# Designing a minibinder against the ribonuclease P protein component from Acholeplasmataceae

Target sequence: MKKKYRIKKKSEIDVLFKGKIKKGNSYFTIYIKEESQNANFRFAMSIGRKYGNAVSRNKIKRQIRSIIRLNQETIKKEIDFVIVIKPQANQLNYDEINKYILNLLRNLKIMENENEKN

Starting binder: QLEFNFDLSNYKGFTEEMYEDHMDTVDDLMVEAIKTKDLEIGKQALNILAMTVIMLIMMEAEEEGEEAEGGVSDEEIRELTKEEDELLAKIQ

Every structure here is computed, and every change in binding is a prediction rather than a measurement.

## 1. L49K

Would swapping L49K, in binder helix 3, likely compromise the hold on the target?

Prediction: Yes, likely compromising it severely.

In the starting design, L49 packs against target R62. The mutant has no reliably modelled position on the target, plausibly because lysine puts a positive charge beside an arginine. The starting binder remains the best design so far.

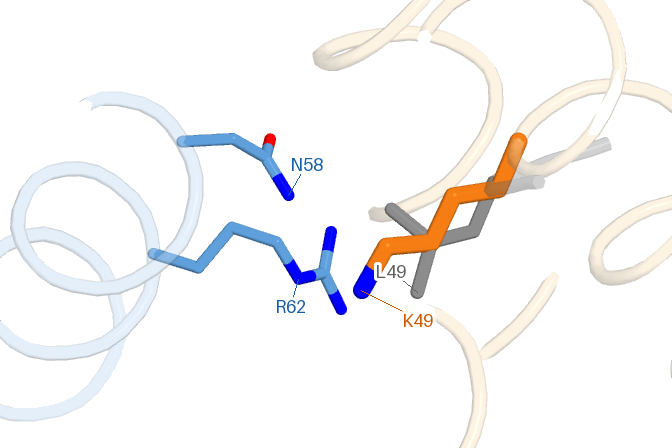
L49K near target N58 and R62, with the old side chain in gray, the new one in orange and target residues in blue. The close-ups each come from a single predicted structure, whose polar contacts are dashed; only those that persist from model to model count as bonds in the text.

## 2. L87F

What's the likely effect of L87F, in binder helix 4?

Prediction: Likely no real change in binding.

Neither leucine nor phenylalanine makes lasting contact with the target here, so the larger ring seems to have nothing to add. The swap is not kept.

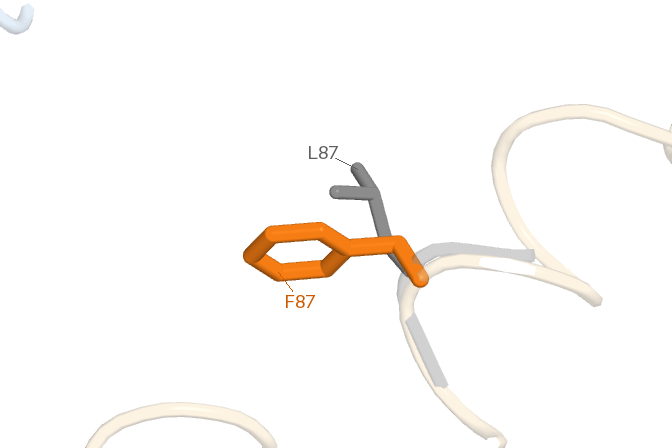
L87F, with no target residue near enough to draw.

## 3. E83T

How would E83T, in binder helix 4, affect complex formation?

Prediction: Complex formation is predicted to be strongly disfavoured.

Binder E83 forms a salt bridge, a pairing of opposite charges, with target K59. Threonine is short and neutral and cannot replace it, which may be why the mutant's placement is uncertain. E83 stays.

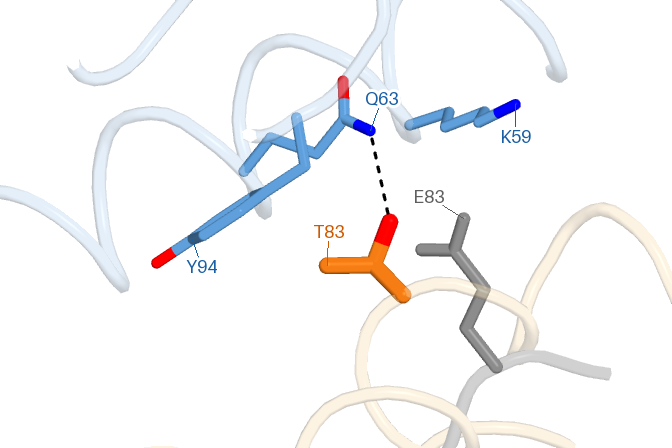
E83T with target K59, Q63 and Y94.

## 4. E64R

Would E64R, in binder helix 3, likely weaken the binder's grip?

Prediction: Yes, the grip would probably loosen.

E64 pairs with target R49, whereas arginine finds no steady partner, as might be expected when like charges meet. Elsewhere, binder D24 loses its salt bridge to target R65. The swap is dropped.

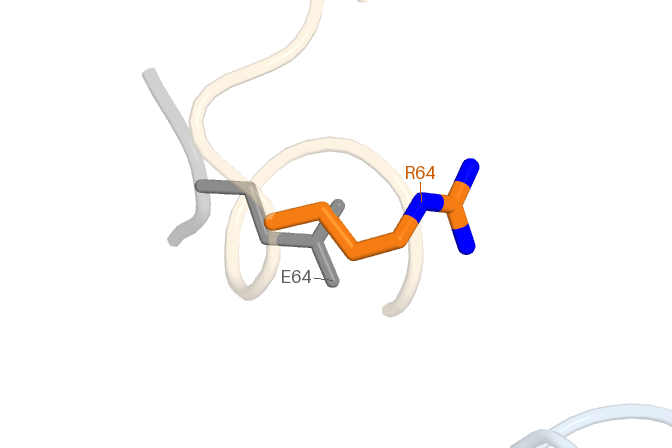
E64R with the old binder laid onto the new pose, and no target residue near enough to draw.

## 5. E83A

What is E83A, in binder helix 4, likely to do?

Prediction: Likely a large loss in binding.

Alanine cannot bridge to target K59, and no dependable complex emerges. Alanine suits helices better than threonine does, yet fares poorly too, so the missing acid is the likelier cause in both mutants. E83 is retained.

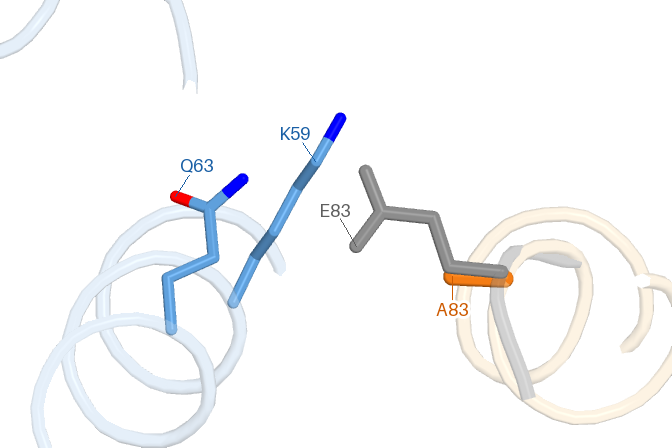
E83A laid onto the earlier design's pose, with target K59 and Q63.

## 6. D27F

Predict the outcome of D27F, in binder helix 2, on complex formation.

Prediction: The complex is expected to be much less favoured.

D27 packs against target M1, hydrogen-bonds to its backbone and forms a salt bridge with target R65. Phenylalanine could supply packing but neither polar interaction, which may explain why the mutant cannot be placed with confidence. It is set aside.

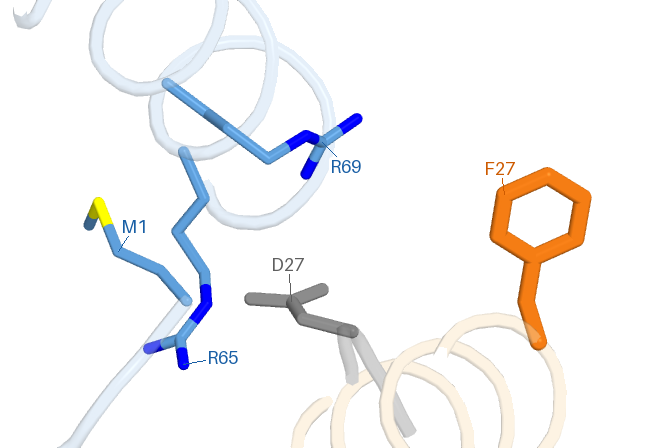
D27F laid onto the earlier design's pose, with target M1, R65 and R69.

## 7. V53Q

Is V53Q, in binder helix 3, likely to compromise the hold on the target?

Prediction: Yes, and probably by a wide margin.

Binder V53 rests against target V55 and N58. With glutamine, the binding arrangement becomes unclear. A longer, polar side chain probably fits badly where compact valine meets another valine. V53 stays.

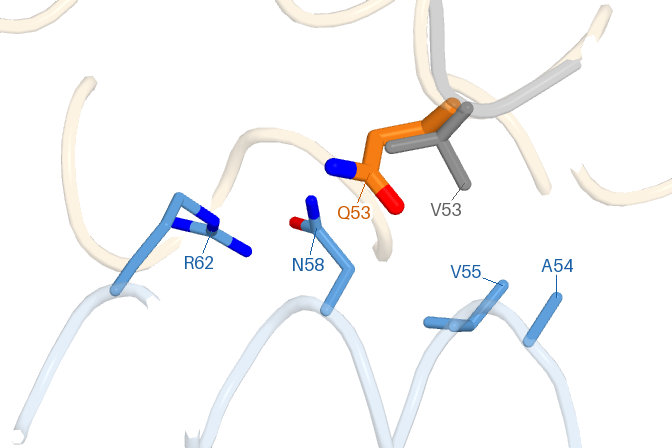
V53Q laid onto the earlier design's pose, with target A54, V55, N58 and R62.

## 8. L56F

What's the likely effect of L56F, in binder helix 3?

Prediction: Likely a loss in binding.

L56 packs against the small target residue A54. Phenylalanine is also hydrophobic, yet the mutant has no trustworthy docked position, suggesting that shape matters here as well. The starting binder is still the best design so far.

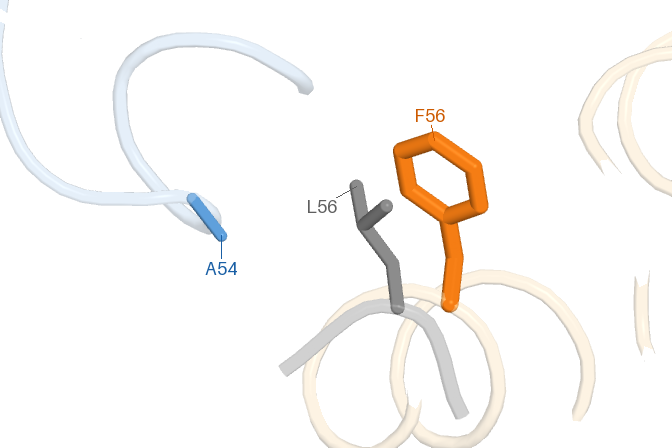
L56F beside target A54.

## 9. L49M

How would complex formation respond to L49M, in binder helix 3?

Prediction: Complex formation is predicted to be favoured.

Methionine packs against target R62, as leucine does, and binder D27 gains a salt bridge with target R69. A flexible, unbranched side chain may settle better against the arginine, without the positive charge that lysine brings. This mutant becomes the best design so far, and M49 is carried forward.

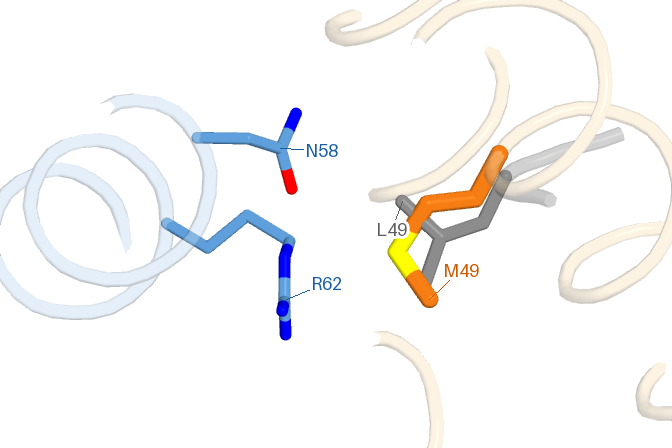
L49M with target N58 and R62.

## 10. E60D

Would E60D, in binder helix 3, likely loosen the hold on the target?

Prediction: Yes, likely loosening it greatly.

E60 packs against target R49 and forms salt bridges with both R49 and R57. Aspartate keeps the charge but is one carbon shorter, and the modelled complex becomes unreliable. Reaching these arginines seems to require glutamate's length, so E60 stays.

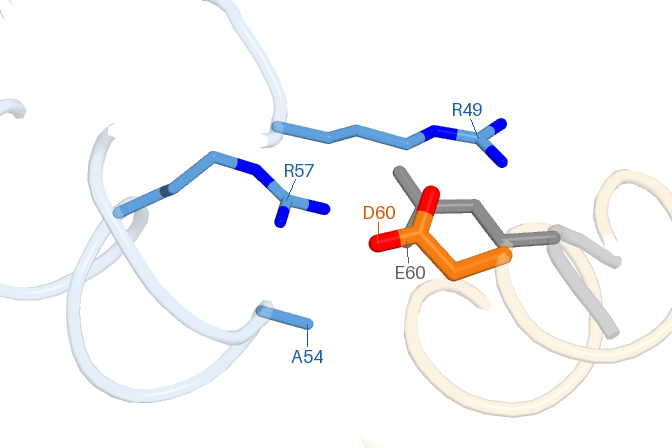
E60D laid onto the earlier design's pose, with target R49, A54 and R57.

## 11. D27G

What change in binding is likely from D27G, in binder helix 2?

Prediction: Likely a steep loss.

In the best design so far, D27 hydrogen-bonds to the backbone of target M1 and pairs with target R69. Glycine has no side chain for either job and may also destabilise the helix. The mutant settles on no clear position and is discarded.

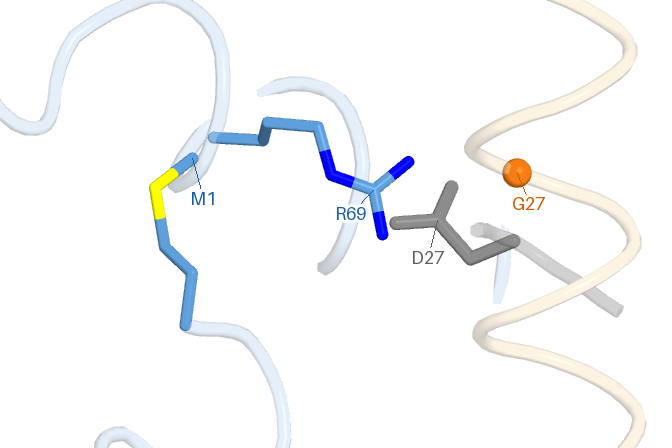
D27G with target M1 and R69.

## 12. D27L

Predict what D27L, in binder helix 2, does to complex formation.

Prediction: Complex formation is predicted to suffer greatly.

Leucine favours helices and is near aspartate in size, but it cannot make the polar links to target M1 and R69. Placement is again uncertain, pointing to the lost carboxylate more than to size or helix stability. D27 is kept.

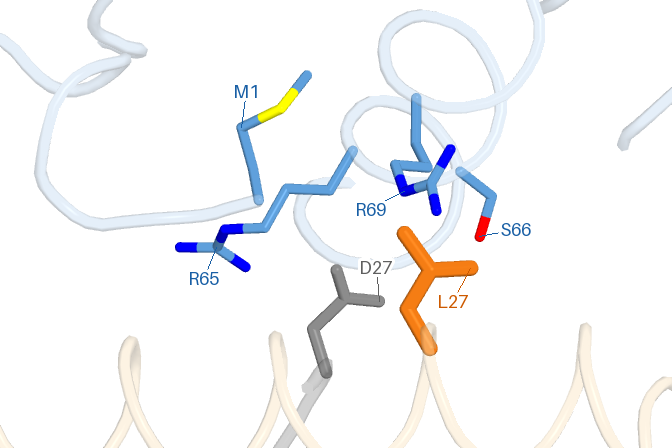
D27L with target M1, R65, S66 and R69.

## 13. L80D

Would L80D, in binder helix 4, likely compromise the binder's hold?

Prediction: Yes, likely to a large degree.

L80 packs against target V55 and N58, while its backbone hydrogen-bonds to target R62. The aspartate mutant yields no convincing complex. Even on this positively charged target, an acid seems a poor substitute for hydrophobic packing. The swap is not adopted.

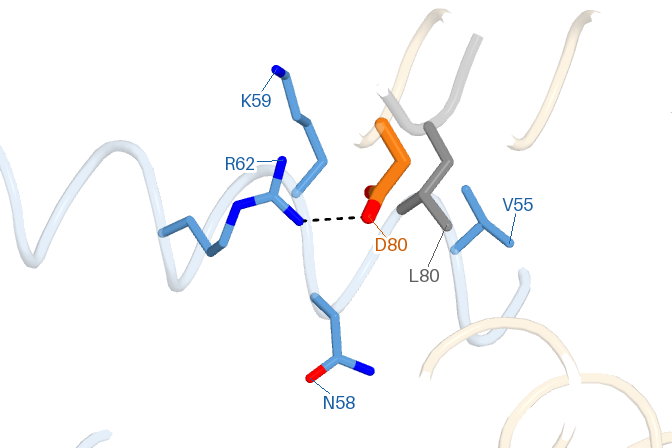
L80D with target V55, N58, K59 and R62.

## 14. D27Y

What's the likely effect of D27Y, in binder helix 2?

Prediction: Likely a major loss in binding.

Tyrosine can hydrogen-bond, but its hydroxyl sits far out on a bulky ring and is uncharged. It apparently cannot stand in for aspartate at target M1 and R69, and how the mutant would dock is unresolved. D27 remains.

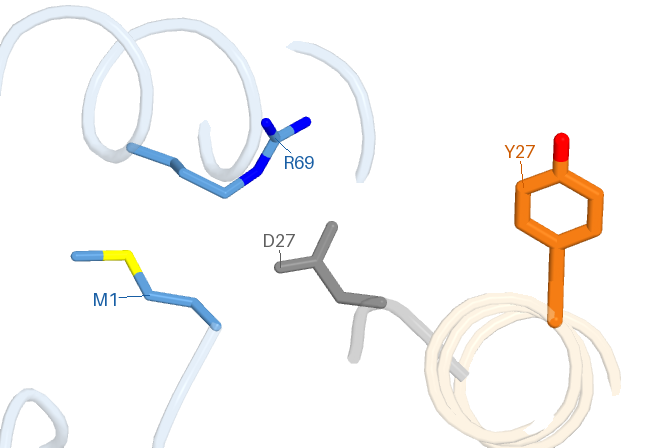
D27Y laid onto the earlier design's pose, with target M1 and R69.

## 15. D21Q

How would D21Q, in binder helix 2, affect complex formation?

Prediction: Complex formation is predicted to be disfavoured.

D21 packs against target K3 and forms a salt bridge with target R6, whereas glutamine only grazes target K8. Binder E20 gains a salt bridge to R6 and binder D24 gains packing against it, but this apparently falls short of compensating. The swap is dropped.

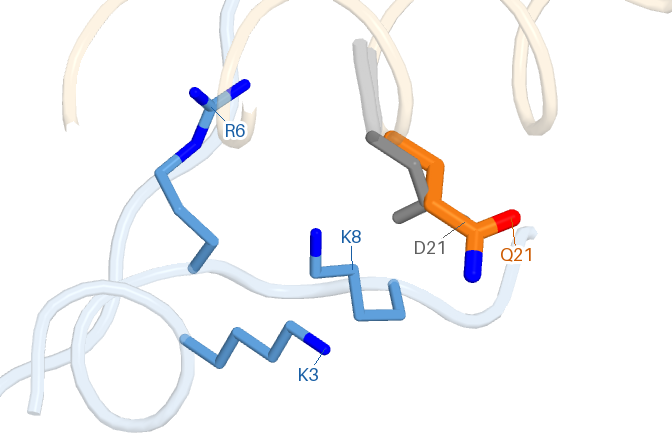
D21Q with target K3, R6 and K8.

## 16. E60H

Is E60H, in binder helix 3, likely to weaken the hold on the target?

Prediction: Yes, probably weakening it sharply.

Histidine lacks the negative charge that E60 offers target R49 and R57, and the mutant cannot be positioned reliably. Taken with E60D, this suggests that the site needs both charge and reach. E60 is retained.

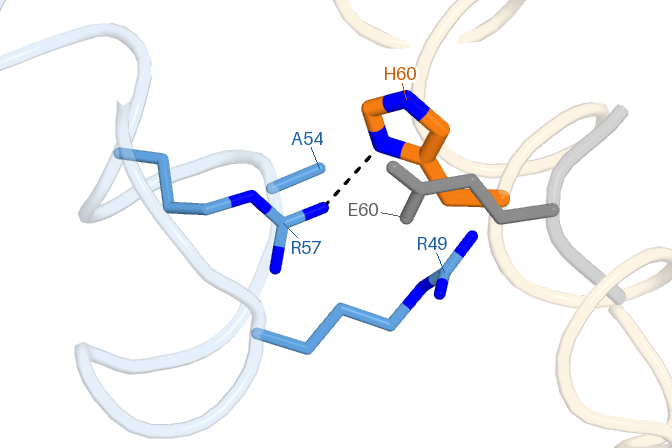
E60H with target R49, A54 and R57.

## 17. E63L

What is E63L, in binder helix 3, likely to do?

Prediction: Likely a large drop in binding.

E63 joins binder E60 and E64 in pairing with target R49. Leucine cannot do so, and the complex has no well-defined arrangement. The neighbouring acids do not appear to make E63 redundant, and it stays.

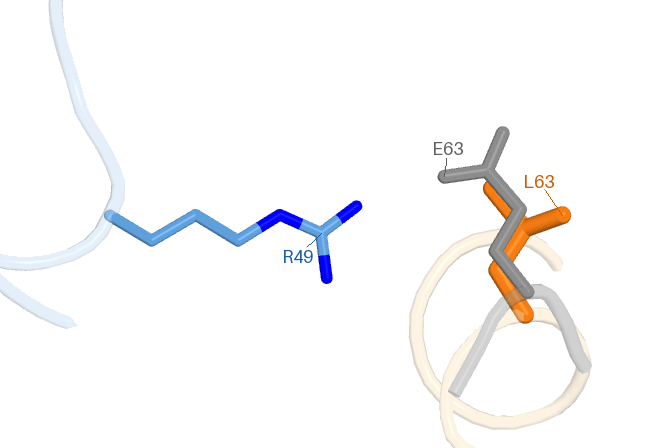
E63L beside target R49.

## 18. D27I

Predict the outcome of D27I, in binder helix 2, on complex formation.

Prediction: Formation of the complex is expected to be heavily disfavoured.

Isoleucine offers no polar partner to target M1 or R69, and the mutant's position is in doubt. Small, aliphatic and aromatic replacements all fare poorly here, and what they share is the loss of the acid. The L49M mutant remains the best design so far.

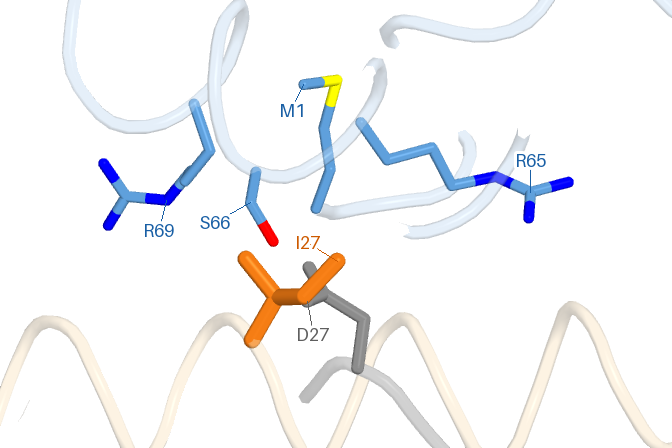
D27I with target M1, R65, S66 and R69.

## 19. E84L

Would E84L, in binder helix 4, likely compromise the hold on the target?

Prediction: Unlikely; the hold would probably tighten greatly.

E84 forms a salt bridge with target R62, while leucine has no steady target contact. The interface rearranges elsewhere. Binder M23 gains packing against target N58, binder E76 packs against target V55, and binder E79 hydrogen-bonds to target N53. Meanwhile, binder D24, D27 and M49 lose their contacts with target R65, R69 and R62, respectively.

Leucine's own contacts do not explain the gain. One possibility is that the swap lets helix 4 sit more favourably on the target. It is kept.

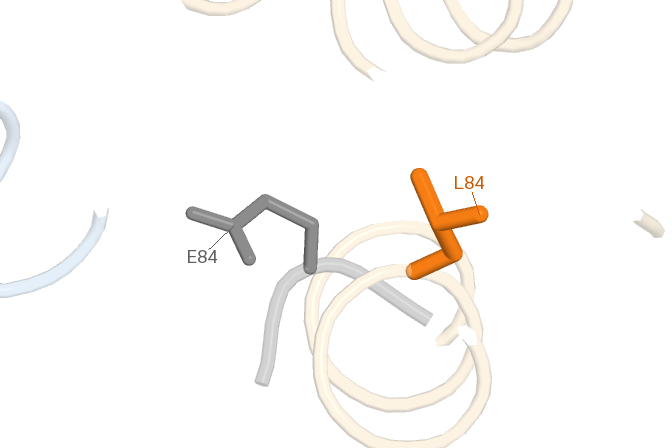
E84L with the old binder laid onto the new pose, and no target residue near enough to draw.

## The final design

The best design overall carries L49M and E84L. It is predicted to bind far better than the starting binder, and its interface is modelled with confidence.

Final binder: QLEFNFDLSNYKGFTEEMYEDHMDTVDDLMVEAIKTKDLEIGKQALNIMAMTVIMLIMMEAEEEGEEAEGGVSDEEIRELTKELDELLAKIQ

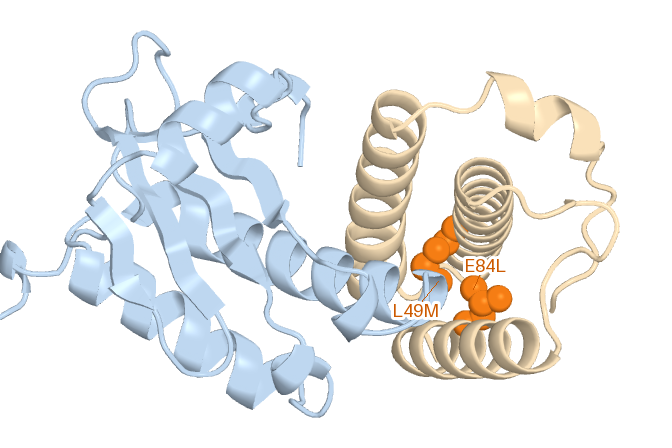
The whole final complex, with the target in pale blue, the binder in pale orange and the side chains that differ from the start as orange spheres.

## What this target wants from a binder

The predictions favour well-placed acids around an uncharged patch. On binder helix 2, D21 pairs with target K3 and R6, and D27 with R65 or R69, depending on the design. On helix 3, E60, E63 and E64 gather around target R49, with E60 needing its full length, apparently to reach R57 as well. On helix 4, E83 engages target K59 and, in the final design, R62. Binder E20, D24 and D28 also form salt bridges, though they are untested.

At the patch, the predictions favour aliphatic side chains: binder V53 and L80 against target V55, and L56, alongside the untested I57, against target A54. Methionine is preferred at binder position 49 and leucine at 84, although neither has a steady target contact in the final complex.

The swaps predicted to hurt are those that remove the acid at binder positions 21, 27, 60, 63 or 83, shorten E60, add positive charge at 49 or 64, make 53 or 80 polar, or put a bulky ring at 56. Even so, E84L suggests that a modelled salt bridge is not always worth keeping.